Minibinder design against a Bacillota adenylate cyclase

The target, an adenylate cyclase from Bacillota or possibly one domain of it: MKEPIERELKILIKEEDMNFIIKSYDLNKYKIQTNIYYDTLDGKVKQKNGAVRIRIIDDLYIFTLKIRKDAITHFEYEKEVDTKDLLKIKDEEILTWLKTHDIPFHELIPIVSFTTKRYEKDLERATLCADITQYDHHVDYELEYEYKYEHDGISYFNQILKPIHLQYIKNCPSKIARAFNKS

The starting binder, 90 residues long: MTKEERLAALRAAFEAKMARIEREYLEDLETSFEVIEEFFRRRGGTEEEIREAKERDGKIIAEEKANMQRFAVESYEDRRRRILESPEDD

Co-folded model of the target and the binder:
């Protein structure tokens, strides 16, 4: 059985560059995603380089467990749920994922919440995501290049970045890390 | 469906969503506060530590509710406008 491996490149950009990308790729539809991240009061999910969240899109609730593998790669376990109250989830597959990664399900509480407006473009080798995320004190703009399969993603992502005079060097911090910096 | 029927259906869906948001907010508070109490009681935490943690977590849950409500209202108003500008029958 294949590992649930996801790879992505991501950088922060300026608002004017985001507007250029949205126009250049004719992005005319977006989804509003409200994300609620969970950890224990003593940070056990963070200690495992992980993230636990419920993502809300309209009436759809999605559980996600991410475990970072390397700079651009993570294991991602994802499933639709019928509640946004994490502790009321009874799905045995989800409970098994948490247990397998030694995450104490019954100690999880919300630690941060934020809303993202996401535009997507389906490219040949990847999905390009243009994210506008609102935090308490600011808004940021992120481009994500999510691999569909192994390829020279840095080269292709740099082709996308060339018109806005940027070059991929390394992934920016995660949205959850940025939410805690608040700055 | 007629324009009037589409508007009524939209309003009903909106009201149901707002009620669901409020209900889920109250459920989240209850569940989260129970976890916080158990966490500190296992570890000899003080009532002040519990109170401070509940206050901090309650603000996060309240902000989630507020964001969901704001976007539900925006979506409702946008869809309502589109119906009002559309043909009488679909």
């Amino acid at each position: 059985m294949k590992e649930p491996i996801e790879r992505e490149l991501k950088i922060l950009i300026k608002e004017e560059d985001m507007n250029f990308i949205i126009k250049s790729y004719d992005l005319n539809k977006y989804k509003i995603q409200t994300n609620i991240y969970y950890d224990t009061l003593d940070g056990k999910v963070k200690q495992k380089n992980g993230a636990v969240r419920i993502r809300i899109i309209d009436d759809l609730y999605i559980f996600t467990l991410k475990i970072r593998k390397d700079a651009i790669t993570h294991f991602e376990y994802e499933k639709e749920v019928d509640t946004k109250d994490l502790l009321k989830i009874k799905d045995e597959e989800i409970l098994t994922w948490l247990k397998t990664h030694d995450i104490p399900f019954h100690e999880l509480i919300p630690i941060v919440s934020f809303t993202t407006k996401r535009y997507e473009k389906d490219l040949e080798r990847a999905t390009l995501c243009a994210d506008i995320t609102q935090y308490d004190h600011h808004v940021d703009y992120e481009l994500e290049y999510e691999y569909k399969y192994e390829h020279d993603g840095i080269s292709y992502f740099n082709q996308i970045l060339k018109p806005i005079h940027l070059q991929y060097i390394k992934n920016c911090p995660s949205k959850i890390a940025r939410a805690f910096n608040k700055s | 469906m007629t324009k009037e029927e589409r508007l009524a259906a939209l309003r009903a869906a909106f009201e149901a969503k707002m009620a669901r948001i409020e209900r889920e907010y109250l459920e989240d508070l209850e569940t989260s506060f129970e976890v916080i109490e158990e966490f500190f009681r296992r570890r000899g935490g003080t009532e002040e530590e519990i109170r401070e943690a509940k206050e901090r977590d309650g603000k996060i849950i309240a902000e989630e509710k507020a964001n969901m409500q704001r976007f539900a209202v925006e979506s409702y108003e946008d869809r309502r406008r589109r119906i009002l500008e559309s043909p009488e029958d679909d």

The site spanned several target strands and neighboring loops. The binder's first helix ran from target D59 and Y61, past K84, D85 and L87, to a patch around L41, E107 and I109. Its second helix lay over target P110 to V112 and the strand residues I32, I36, I56 and T115. All structures and effects on binding here were computed, so they are plausible guesses rather than measurements. Each variant was made from the best design so far, the incumbent, and all mutations were in the binder.

With E24H, R42K and F71L, the binder's predicted hold on the target loosened greatly. In the starting design, E24 hydrogen-bonded to target Y61, R42 formed a salt bridge with target E107, and F71 rested on target I32 and T115. The variant could not be placed reliably, so the cause remained unclear.

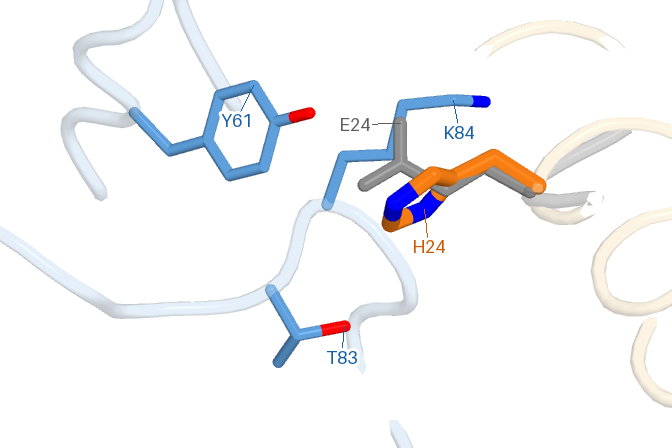
E24H overlaid on the incumbent's pose near target Y61 and K84, with the old side chain gray, the new one orange and target residues blue. Dashes in these pictures mark polar contacts in a single prediction; only those that persist from model to model count as bonds in the text.

In terms of predicted binding, R20Y, E24Q and F39Y made the binder far inferior to the incumbent. R20 and E24 had both hydrogen-bonded to target Y61, while F39 had covered target L41 and D42. No dependable complex emerged, perhaps because both ends of the first helix's contact surface were altered at once.

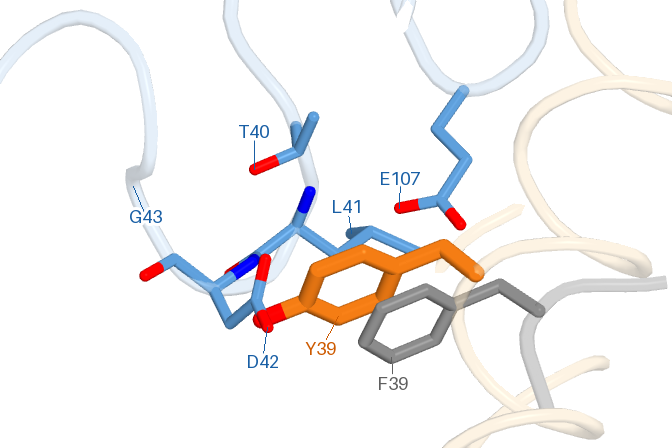
F39Y overlaid on the incumbent's pose beside target L41, D42 and E107.

V35A, I36K and F39P versus the incumbent gave a large predicted advantage to the incumbent. The three original side chains had formed a hydrophobic cluster against target L41, D42, E107 and I109. The variant's position was uncertain, but shrinking one member, charging another and putting proline in the third plausibly dismantled that cluster.

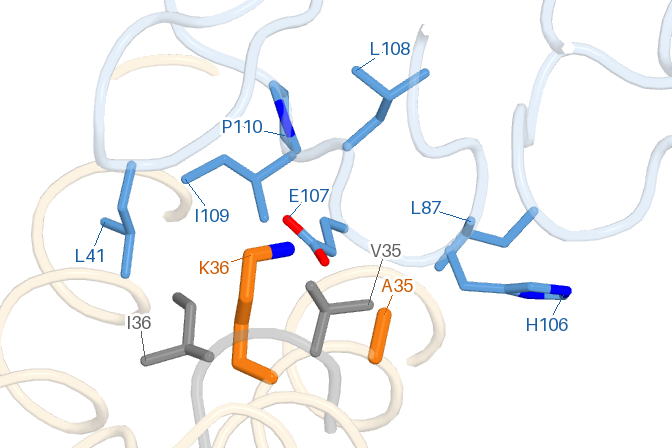
Binder V35A and I36K with target L41, E107 and I109.

The R20N, F39L and E64K variant was expected to lose much of its affinity, and it had no convincing binding mode. R20 had contacted target Y61, F39 had met target L41 and D42, and E64 had lain on target I36 while pairing with target K84. A lysine at 64 might repel K84, although its effect was not isolated.

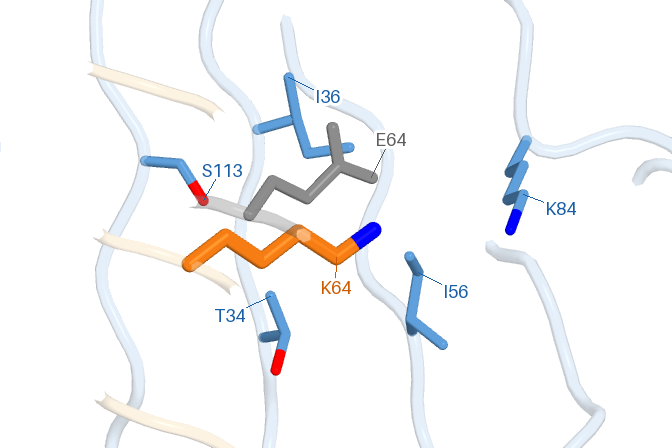
E64K with target I36, I56 and K84.

When F39W and M68L were introduced, the prediction was tighter binding. W39 kept the phenylalanine's contacts with target L41 and D42, and its larger ring also reached target E107. L68 stayed against target I56 but exchanged the methionine's contact with target K84 for one with T34. Broader aromatic coverage, a better fit on the strands, or both may have helped. This variant became the incumbent.

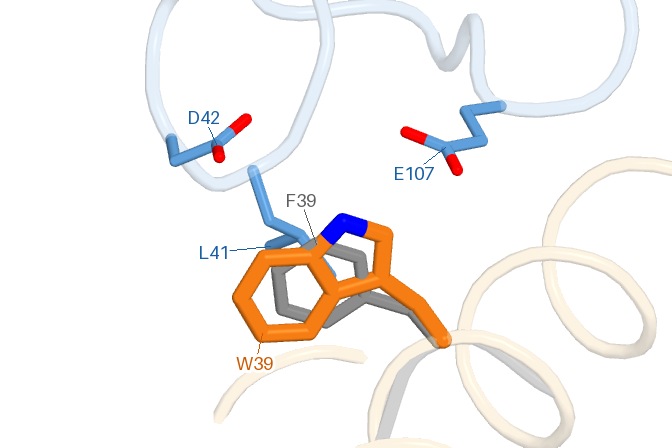
F39W with target L41, D42 and E107.

R20Y, V35K and D57W made predicted binding much weaker. In the incumbent, R20 formed a salt bridge with target D59, V35 sat against target E107 and I109, and D57 only grazed target I109 and P110. With no trustworthy structure for the variant, a lost charge pair, lysine in a hydrophobic cluster and crowding by tryptophan all remained possible causes.

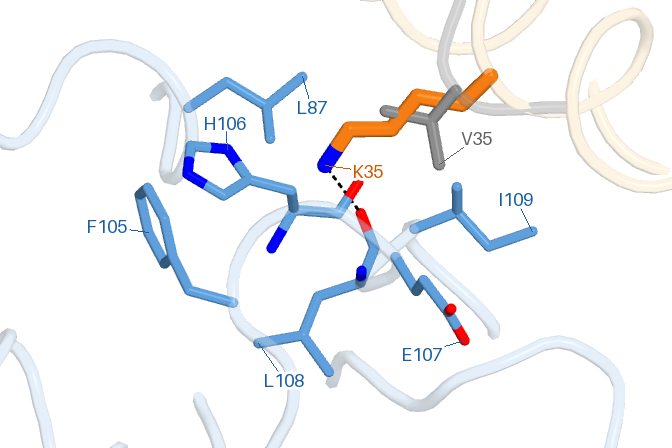
V35K with target L87, E107 and I109.

With E24S, D57L and L68G, the modelled hold loosened sharply. S24 still touched target K84 but lost Y61, G68 gave up the packing on target T34 and I56, and binder T31 no longer lay against target D85. L57 made fuller contact with target I109 and P110. Glycine removes a side chain and tends to destabilize helices, which made L68G a reasonable suspect.

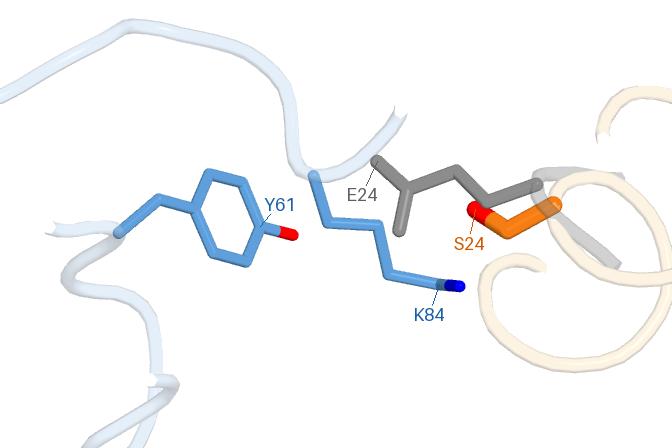
E24S with target Y61 and K84.

As a binder, the E24P, L68P and F71V variant was predicted to be far inferior to the incumbent. The replaced residues had contacted target Y61, K84 and the strand surface around I32, T34 and I56, and no reliable arrangement was found without them. Proline lacks the backbone hydrogen used in helical bonding, so helix distortion may have contributed.

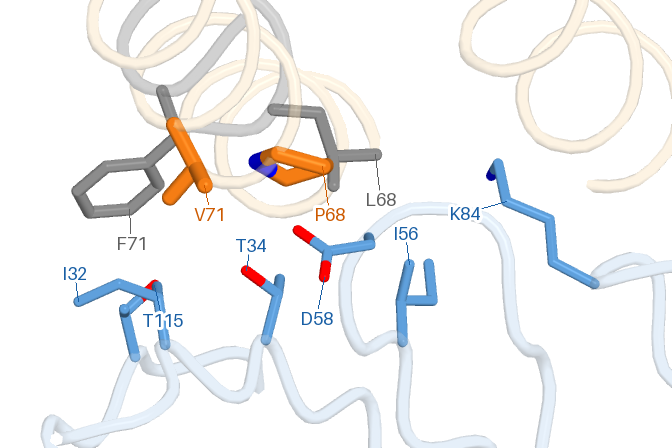
L68P and F71V overlaid on the incumbent's pose near target I32, T34, I56 and T115.

E24P, E63D and F71A versus the incumbent came out as roughly a tie in predicted binding, and the incumbent stayed. P24 only brushed target K84, A71 only brushed target I32 and T34, and D63 remained near the like-charged target D136. Binder T31 lost its contacts with target D85. In possible compensation, binder I36 gained packing on target L41, W39 hydrogen-bonded to target E107, and N67 bonded to the backbone of target S113. Neither E24 nor F71 therefore seemed indispensable, which pointed toward L68P in the previous variant.

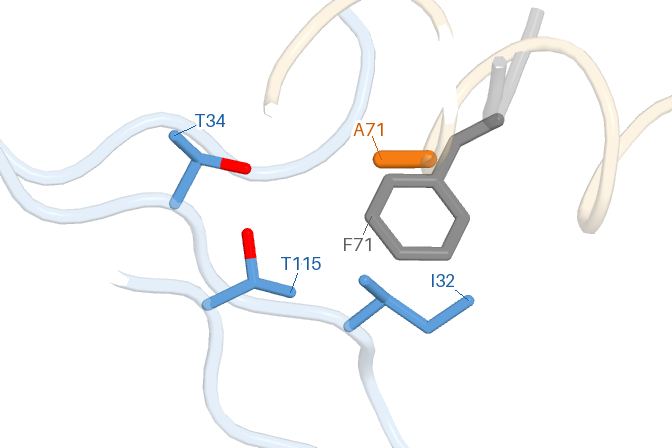
F71A with target I32, T34 and T115.

The W39V, D57L and I60Q variant was predicted to lose a great deal of affinity. W39 had covered target L41, D42 and E107, and I60 had lain along target P110, I111 and V112, next to the light contact made by D57. The new complex was too uncertain to interpret, but a small valine and a polar glutamine could have weakened the packing of both helices.

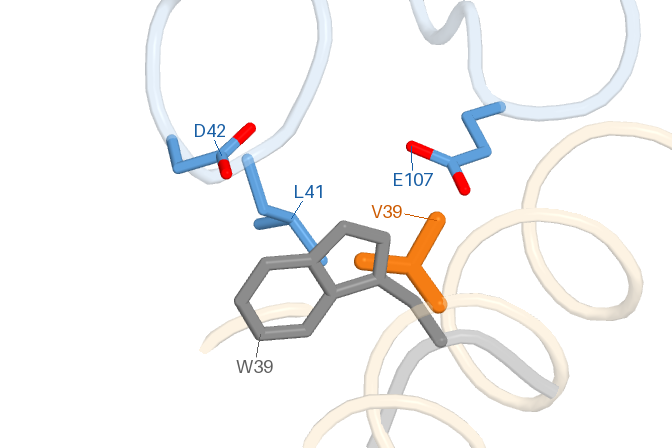
W39V overlaid on the incumbent's pose beside target L41, D42 and E107.

Introducing T31E, D57M and E64F gave looser predicted binding. E31 kept contact with target L87 but replaced a hydrogen bond to target D85 with a negative charge close to that aspartate. F64 spread over target T34, I36, I56 and S113 at the cost of the salt bridge to K84, and binder E24 lost target Y61. M57 gained packing on target I109 and P110, as did binder I36 on target L41. The added nonpolar contact apparently did not repay the polar losses.

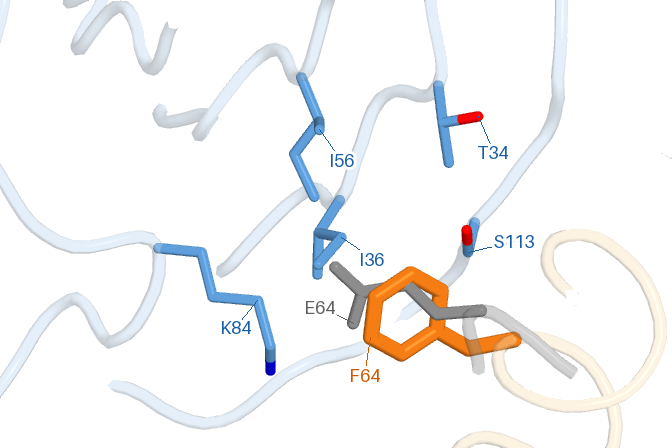
E64F with target T34, I36, I56, K84 and S113.

D28Q, R43E and E64R made computed binding much weaker and left no credible pose. D28 and E64 had both formed salt bridges with target K84, and R43 had formed one with target E107. The mutations removed all three pairings and probably set like charges against both target residues.

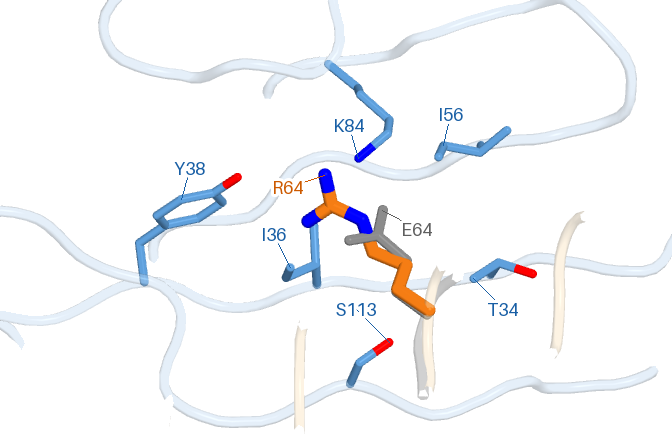
E64R overlaid on the incumbent's pose near target I36, I56 and K84.

With W39V and A53I, the predicted hold became far looser. A53 had scarcely reached target L41, which W39 covered along with D42 and E107. The variant could not be positioned with confidence. A second large loss involving W39V suggested that the big ring mattered, though crowding by I53 could not be excluded.

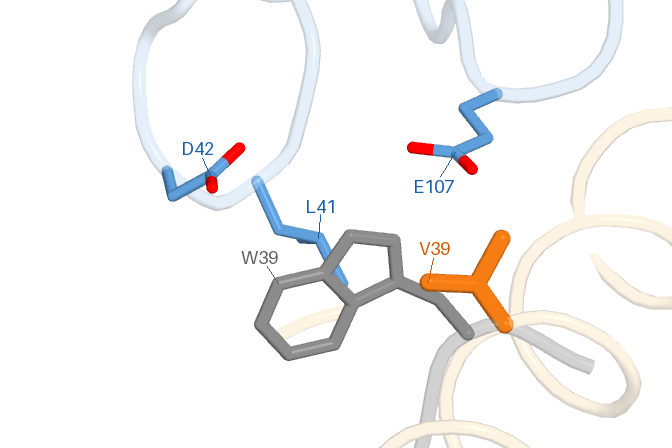
W39V with target L41, D42 and E107.

For binding the target, K17E, W39R and F71R were predicted to leave the binder far inferior to the incumbent. K17E reversed the charge that had paired with target D59, while arginines replaced the rings lying on target L41 and on target I32 and T115. No reliable structure was available to separate these effects.

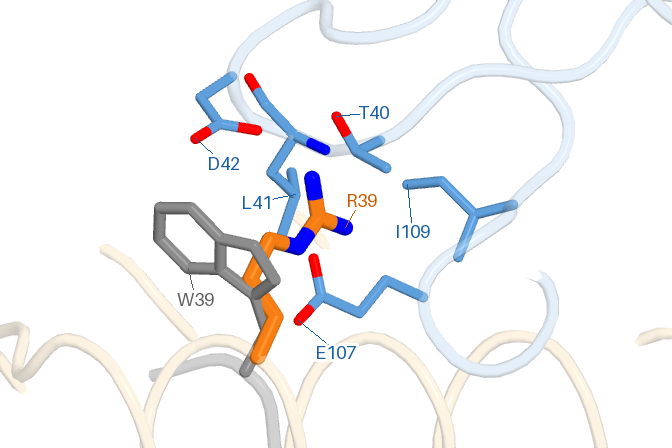
W39R overlaid on the incumbent's pose beside target L41, D42 and E107.

K17R, D57T and E63K versus the incumbent gave the predicted advantage to the variant. Where E63 had faced the like-charged target D136, K63 formed a salt bridge with it and hydrogen-bonded to the backbone of target S113. R17 lay against target D58 and paired with it in place of D59, T57 settled on target P110, and binder R20 regained a hydrogen bond to target Y61. Turning repulsion into attraction was a likely contributor, but no mutation was tested alone. All three were carried forward.

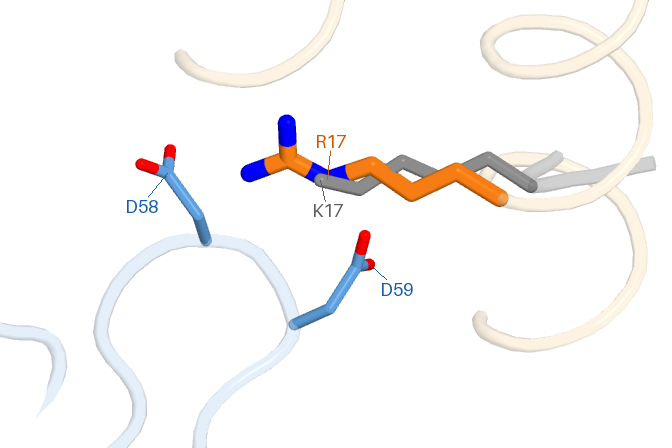
K17R with target D58 and D59.

The S32W and T57L variant was expected to keep about the affinity of the incumbent, and it was not adopted. S32 had only skimmed target I109 and P110, whereas W32 pressed on both and on target Y38 and L86. L57 met target P110 as threonine had. Binder T31 lost its packing on target D85, and I60 its packing on target V112, while binder D28 no longer sat close to D85. The gains and losses may have cancelled.

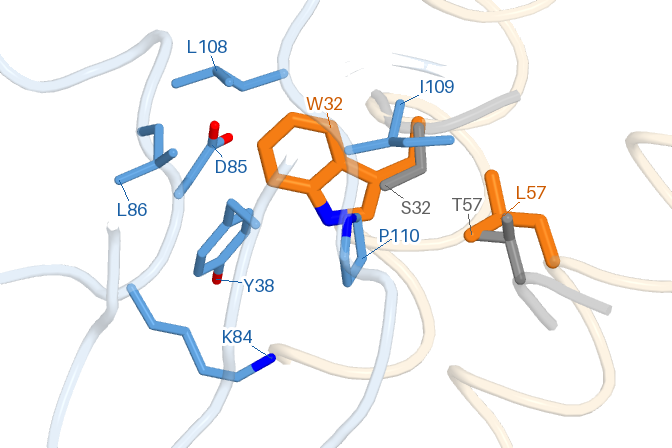
S32W and T57L with target Y38, L86, I109 and P110.

When L26P, D28S and F71N were introduced, modelled binding grew tighter. S28 replaced the salt bridge to target K84 with a hydrogen bond and removed a negative charge beside target D85. N71 kept the contacts with target I32 and T115 and added hydrogen bonds to target T34 and T115, suggesting that an amide suited these threonines. Binder E74 gained packing on target I32 and a salt bridge to target K117, and S75 bonded to target D58, while T57 lost its packing on target P110. Position 26 had no consistent target contact before or after, so the contacts did not explain any effect of the proline. All three mutations were kept.

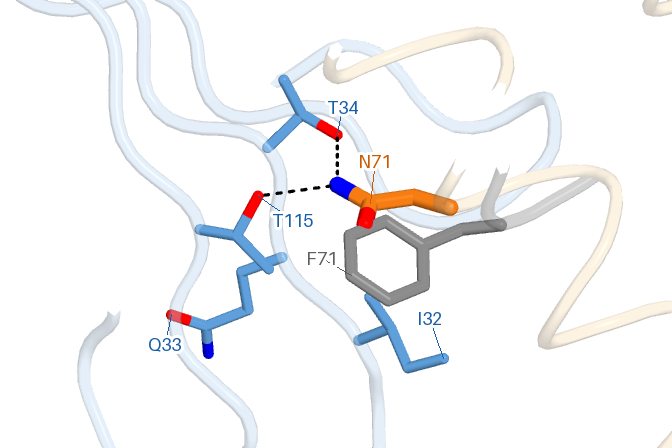
F71N with target I32, T34 and T115.

That variant was the best overall. It carried K17R, L26P, D28S, F39W, D57T, E63K, M68L and F71N, had a confidently modelled interface, and was predicted to bind far better than the starting design.

The final sequence: MTKEERLAALRAAFEARMARIEREYPESLETSFEVIEEWFRRRGGTEEEIREAKERTGKIIAKEKANLQRNAVESYEDRRRRILESPEDD

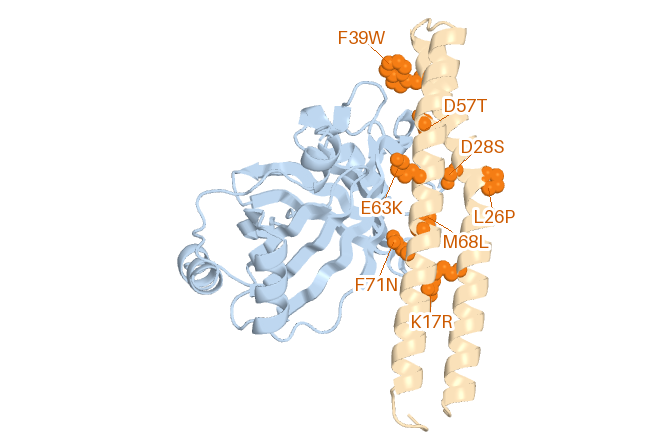
The final complex, with the target pale blue, the binder pale orange and the side chains that differ from the start shown as orange spheres.

Because mutations always came in groups, the preferences of single positions remained inferences. The predictions favored a hydrophobic center, with binder V35, I36 and F40 and a large aromatic at 39 over target L41, E107 and I109. Beside it, they favored keeping binder I60 and I61 at target P110, and a leucine at 68 against target T34 and I56.

Around that center, they favored matched polar side chains on the binder: positive ones at 17 for target D58 and D59, at 43 for target E107 and at 63 for target D136, and glutamate at 64 for target K84. Small hydroxyl residues suited 28 and 31, beside target K84 and D85, and asparagine suited 71, by target T34 and T115. Binder positions 24, 32 and 57 tolerated substitution in some combinations, though extra bulk brought no evident gain. The predictions argued against small or charged residues in the hydrophobic center, glycine or proline at 68, acidic residues next to target D85 or D136, and reversing the charge of an existing salt bridge.